An antibody Fv against a Nitrospira thioredoxin family protein

An arginine on a strand near the start of the target's chain is the landmark of this site, met by two glutamates from the antibody. The target is a thioredoxin family protein from Nitrospira sp., possibly a single domain of it.

Target: MRRVDFYVHSGCLSEKSILSLAVEVLKLDPTWTVTVHQLAEPDIERQGFAVLPAIVINGRTVATGVPNKEWLLRKMGEWTQLNQ

Starting antibody: VH: QVQLQQSDAELVKPGASVKISCKASGYTFTDYEMHWAKQKPEQGLEWIGYINPEDGETKYNEKFKGKATLTADKSSSTAYMQLNSLTSEDSAVYFCKRHSGSHWGQGTTLTVSS VL: DIQMTQSPASLSVSVGETVTITCRASENIHGFVAWYQQKQGKSPQLLVYAADFLADGVPSRFSGSGSGTQYSLKINSLQSEDFGSYYCQHILNFPYTFGGGTRLEIK

A model of the two together, with the target as the first chain:
Amino acid sequence: MRRVDFYVHSGCLSEKSILSLAVEVLKLDPTWTVTVHQLAEPDIERQGFAVLPAIVINGRTVATGVPNKEWLLRKMGEWTQLNQ
Amino acid sequence: QVQLQQSDAELVKPGASVKISCKASGYTFTDYEMHWAKQKPEQGLEWIGYINPEDGETKYNEKFKGKATLTADKSSSTAYMQLNSLTSEDSAVYFCKRHSGSHWGQGTTLTVSS
Amino acid sequence: DIQMTQSPASLSVSVGETVTITCRASENIHGFVAWYQQKQGKSPQLLVYAADFLADGVPSRFSGSGSGTQYSLKINSLQSEDFGSYYCQHILNFPYTFGGGTRLEIK
């Protein structure tokens, strides 16, 4: 699926930076499904994330923390080329 | 070109069920979420939920849990919404929509009348 | 759930006027807002996504703006084909709630 998921701990210091990155990704390529997951503590434990924030492209974690926007767009472009 | 073709209008009695179809063409069906919305006359739009056609994952607006069931058939590139236990409150136009890129079907009018 | 309060509910204006429609979210939605136009008897069509990006083919007299909880759609120099209904929708998290709509009518 042409999908990028952003997982963030709700109320965490990185939340605004991740949400800003996610909306910028949506602006630059609206053909991608951009989904944000604002997780509370019970959800974090249930989902098994070791480190947040996490960015997942098509089921695979490609970054933890807040990556550079251009780097993330390149990773999404790599998926597009591999799935043509 | 992305196209979503919905099934024809339905006139049904209270208590019945209906199944509305949404046939997709012009793109890879399993690569994109399909969303559904309800529009009552003069009452605006309500988001119902979505389905991931690749694996069948669904999410529903709590208001529509138990009312709507979303499915997809990969082989025919068709998404479906079943509505159960119909009442006059279910009379509306129902839309399918490919979420990314925002492509809408033409709508399916449901009239529930005794 | 995030509520979207849209105003005004209806508006009578003349061709050539400038119109502003607003949506207030019950919480910060970080620019995850879309705006749609729906002409009578038709499906909605995307005008603006991510708060301020115009969809392909949308005339430049349309613009989106806002941040945080406050977002606006502006139509400069209204044309006769612009009459109809307008909706905002947040797409931050589920459920993806719509605003109540604005009916734009000719005066």

All structures and binding effects here come from a computer model, not from measurement. Numbering runs sequentially along each chain. Antibody residues are marked heavy or light.

Initially, the heavy chain covers the target's M1, R2 and R3 and its P30 to T33 stretch. The light chain covers the target helix bearing L19 to K27 and the strand around V36. Each candidate is compared with the reference, the best design so far.

Q: What does heavy E33R do in CDR-H1?

A: Predicted affinity falls sharply. Heavy E33 forms a salt bridge with target R3 and rests against M1 and T33. With arginine, the model finds no reliable pose, probably because attraction to R3 becomes repulsion.

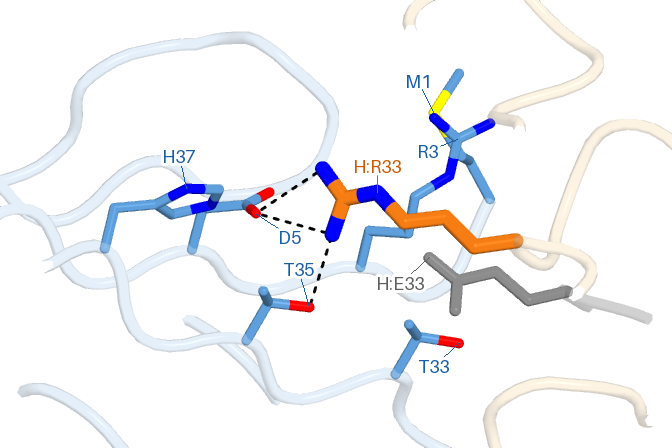
Heavy E33R near target M1, R3 and T33, with the old side chain gray, the new one orange and target residues blue. Dashes in these pictures mark polar contacts in a single prediction; the text goes by what most predictions agree on, which may be fewer bonds.

Q: How does light F53K fare in CDR-L2?

A: The predicted effect is positive, and this becomes the reference. Both side chains lie against target K27, so the local contact does not explain the gain. Elsewhere, light Y96 gains a hydrogen bond to target T35, while heavy E57 loses its salt bridge to R3.

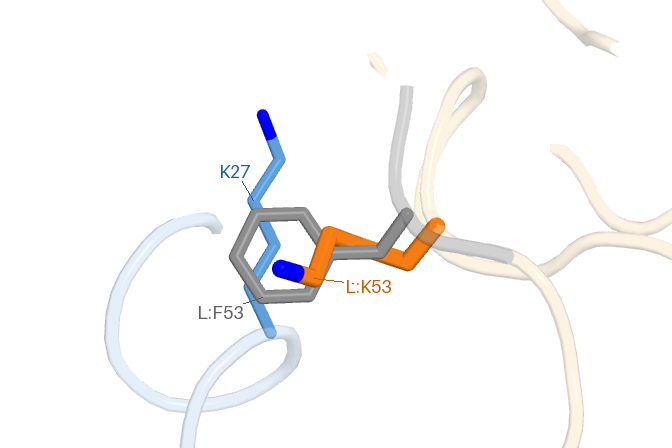
Light F53K beside target K27.

Q: What about heavy G101V + light H30K, in CDR-H3 and CDR-L1?

A: The pair is predicted to diminish binding greatly. In the reference, heavy G101 makes a backbone hydrogen bond with target P30, and light H30 leans on L19. The candidate has no dependable pose, and this comparison cannot divide the blame.

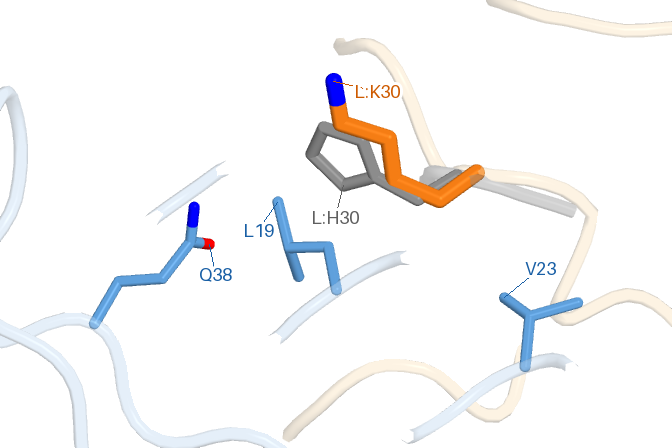
Light H30K with target L19, V23 and Q38.

Q: What happens with heavy N52R in CDR-H2?

A: Predicted affinity holds about level, so the reference stays. The asparagine touches target M1, whereas the arginine lies against R3, bringing like charges together. New contacts from heavy D31 and E54 to M1 may offset that cost and some lost packing.

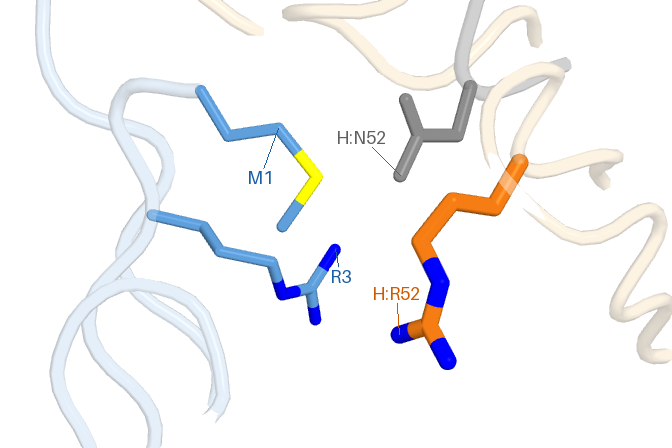
Heavy N52R with target M1 and R3.

Q: How does light K53F + A55G compare?

A: It comes out behind in the prediction. The restored phenylalanine only grazes target K27, and the bond from light Y96 to T35 disappears. Light position 55 has no lasting contact either way. This fits the earlier preference for lysine, though the glycine may contribute.

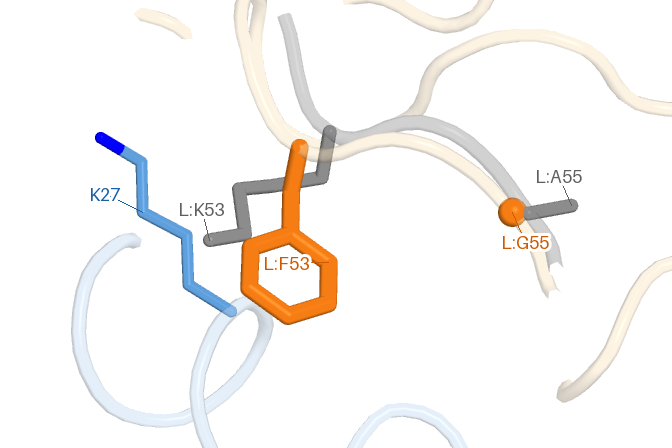
Light K53F + A55G with target K27.

Q: What does light F32K do in CDR-L1?

A: Predicted affinity decreases steeply, and no pose is convincing. The ring of light F32 sits on target A22, V23, L26, V34 and V36, a hydrophobic patch spanning helix and strand. Lysine would probably fill it poorly and bury an unpartnered charge.

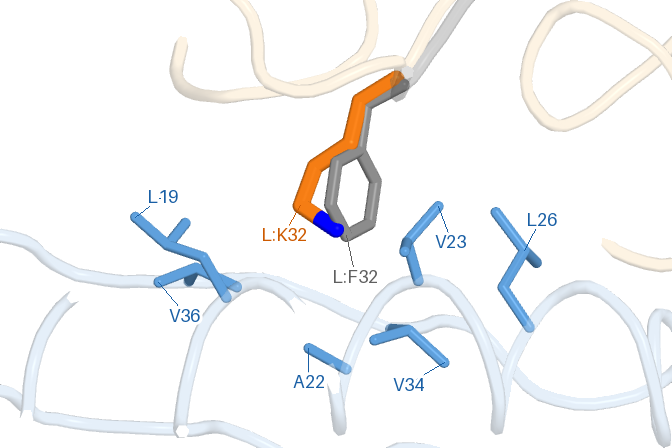
Light F32K, overlaid on the reference pose, with target A22, V23, L26, V34 and V36.

Q: What comes of heavy P53T in CDR-H2?

A: It is predicted to boost binding and joins light F53K in the reference. The proline has no consistent contact, the threonine just brushes target M1, and heavy G101 loses its bond to P30. These contacts do not account for the gain; removing proline may let the loop settle differently.

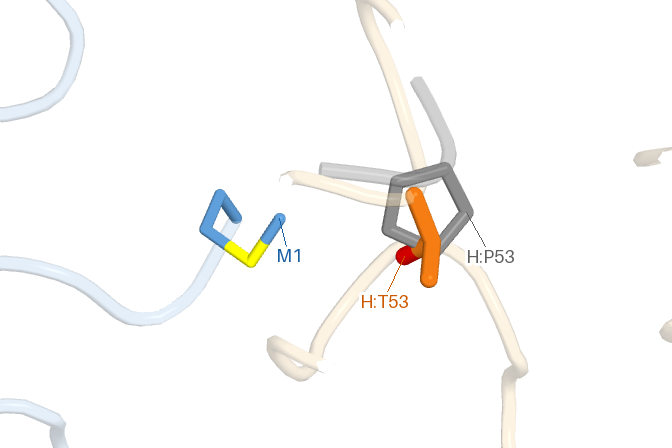
Heavy P53T near target M1.

Q: How does light H30K fare alone?

A: The predicted effect is strongly negative. Lysine still touches target L19, but light L92 loses its backbone bond to V36, light F32 leaves V34, and light N93 leaves T35. Despite new contacts elsewhere, the hold on the strand appears disturbed. This mutation could suffice to explain the earlier pair's drop, leaving heavy G101V unjudged.

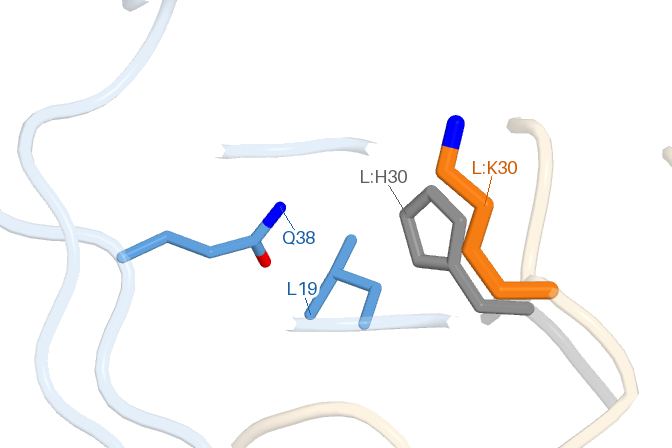
Light H30K with target L19 and Q38.

Q: What about heavy G101S + light L92V, one in each CDR3?

A: Predicted affinity falls. Serine restores the backbone bond to target P30. However, light L92 both packs against V36 and bonds to its backbone, while valine only skims V36 and Q38. A looser hold on the strand is a plausible cause, although neither mutation is isolated.

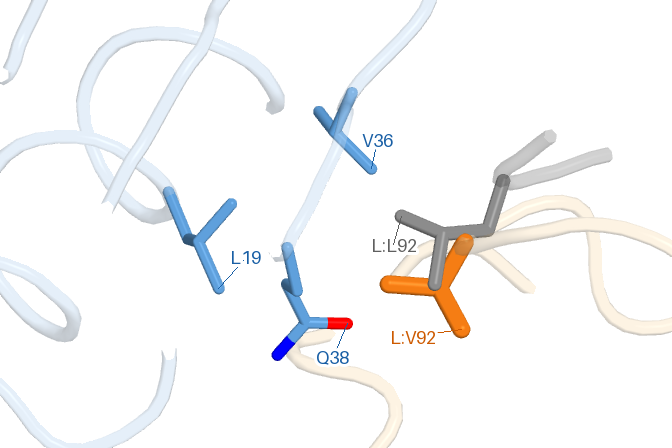
Light L92V with target L19, V36 and Q38.

Q: What does heavy H99A + S100G do in CDR-H3?

A: Predicted affinity increases, and both mutations enter the reference. Heavy H99 rests on target T33, and heavy S100 bonds to the backbone of T31; their replacements only brush this stretch. Meanwhile, heavy E33 gains packing against R3. A slimmer loop may allow a closer fit, but the credit belongs to the pair.

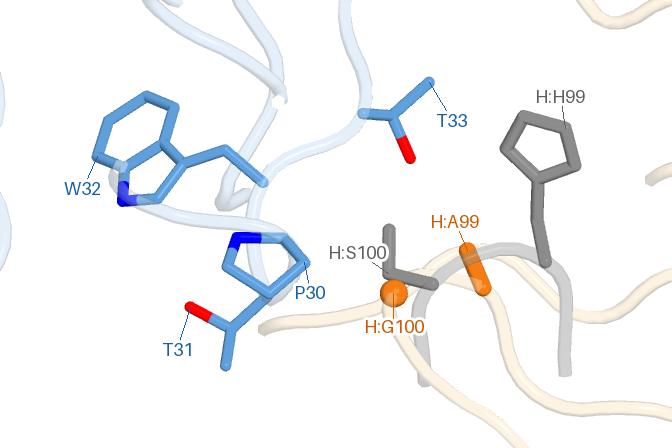
Heavy H99A + S100G with target P30, T31, W32 and T33.

Q: How does heavy Y32F compare in CDR-H1?

A: Predicted binding is essentially unchanged, and the tyrosine stays. Removing the hydroxyl costs a hydrogen bond to target R2, but the ring still lies against R2 and T31. That bond seems dispensable.

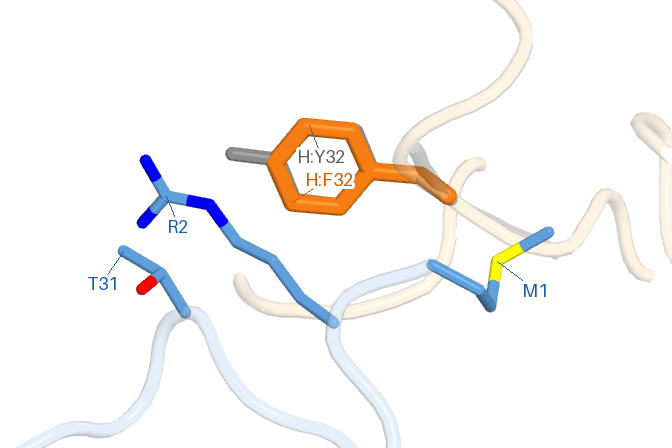
Heavy Y32F with target M1, R2 and T31.

Q: And heavy Y32H + light Y96Q?

A: The predicted effect is neutral, so neither is kept. Histidine retains only the packing against target R2, and glutamine in CDR-L3 gives up the bond to T35. Compensation may come from heavy E57 regaining its salt bridge to R3, heavy G101 bonding to P30, and light F94 reaching T35.

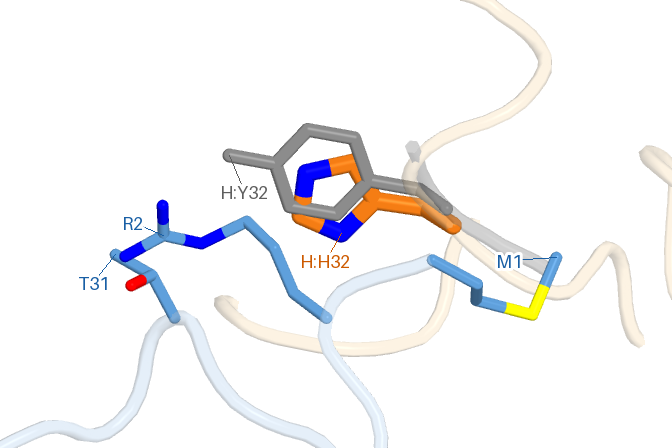
Heavy Y32H with target M1, R2 and T31.

Q: What happens with heavy Y50F in CDR-H2?

A: Predicted affinity hardly moves, and the reference stands. Either ring makes only glancing contact with target R3, so the hydroxyl appears to add little.

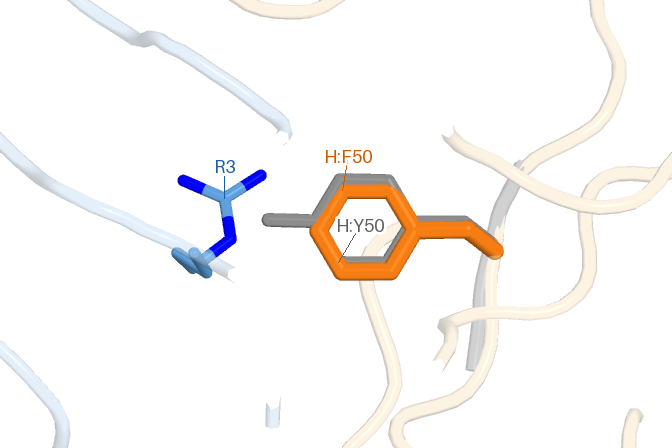
Heavy Y50F near target R3.

Q: What comes of light G31I + F32Y in CDR-L1?

A: This candidate comes out far behind in the prediction, with no trustworthy pose. Light G31 just brushes target V23, and light F32 fills the hydrophobic patch. Isoleucine might crowd the helix, or tyrosine might bury a hydroxyl; the two cannot be separated.

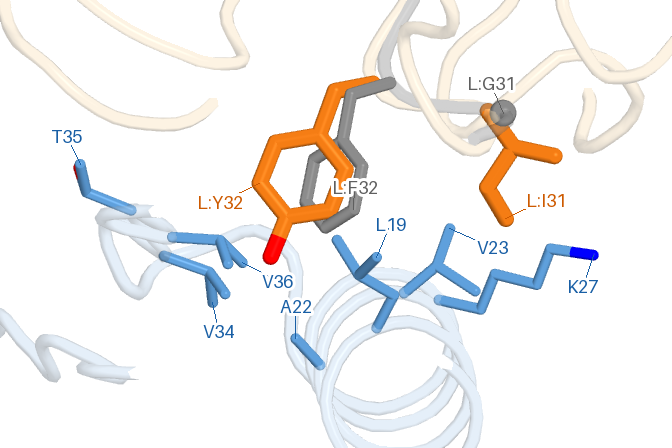
Light G31I + F32Y, overlaid on the reference pose, with target L19, A22, V23, V34 and V36.

Q: How does heavy Y32T + E33Y fare?

A: Predicted affinity drops heavily, and the model cannot place the antibody with confidence. The pair removes both the ring against target R2 and T31 and the salt bridge to R3. Losing the acid fits the heavy E33R result, though losing the ring may matter too.

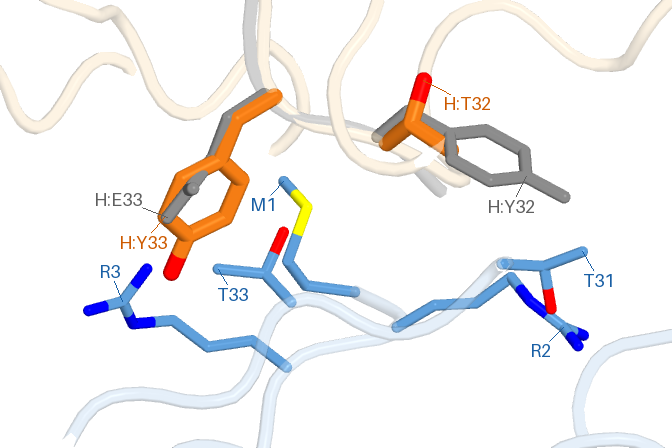
Heavy Y32T + E33Y, overlaid on the reference pose, with target M1, R2, R3 and T31.

Q: What does heavy D31E do in CDR-H1?

A: Predicted affinity stays about the same, and the aspartate remains. Glutamate keeps the backbone bond to target R2 and the packing against R2 and W79, and adds a salt bridge to R2. The cost of ordering a longer side chain may cancel that benefit.

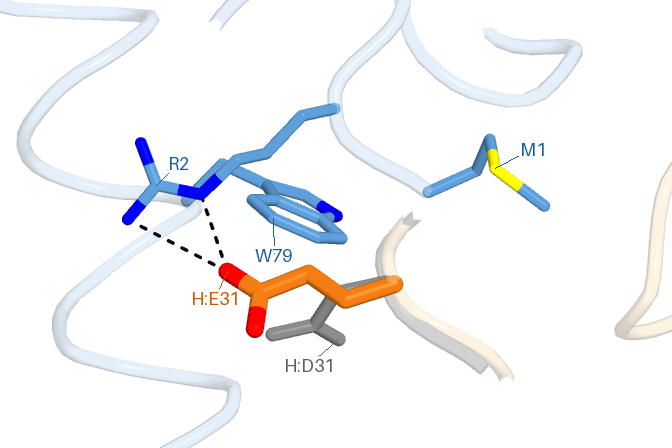
Heavy D31E with target M1, R2 and W79.

The best design carries heavy P53T + H99A + S100G and light F53K. It comes out far ahead of the start in the prediction, with a confidently modelled interface.

Final antibody: VH: QVQLQQSDAELVKPGASVKISCKASGYTFTDYEMHWAKQKPEQGLEWIGYINTEDGETKYNEKFKGKATLTADKSSSTAYMQLNSLTSEDSAVYFCKRAGGSHWGQGTTLTVSS VL: DIQMTQSPASLSVSVGETVTITCRASENIHGFVAWYQQKQGKSPQLLVYAADKLADGVPSRFSGSGSGTQYSLKINSLQSEDFGSYYCQHILNFPYTFGGGTRLEIK

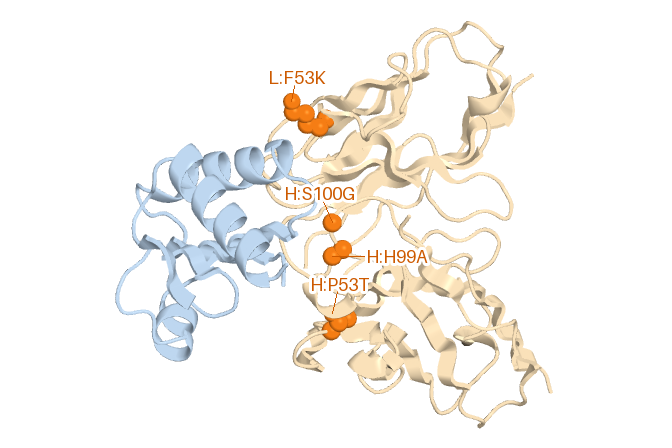
The final complex, with the target pale blue, the antibody pale orange and side chains that differ from the start as orange spheres.

What this target wants, as far as the predictions go, is an acid at heavy 33 facing its R3 and a phenylalanine at light 32 on the patch between its helix and strand. They favor keeping light H30 against target L19, and probably light L92 at V36 and the small light G31. Heavy position 32 accepts several rings beside target R2, and heavy 31 takes either acid. Light Y49, A50 and D52 surround target K27, with D52 supplying a salt bridge, but none is tested.

The predictions also favor lysine at light 53, threonine at heavy 53, and small residues together at heavy 99 and 100. They argue against arginine at heavy 33, lysine at light 30 or 32, and the bulkier isoleucine and tyrosine pair at light 31 and 32. An extra salt bridge to target R2 brings no clear predicted gain.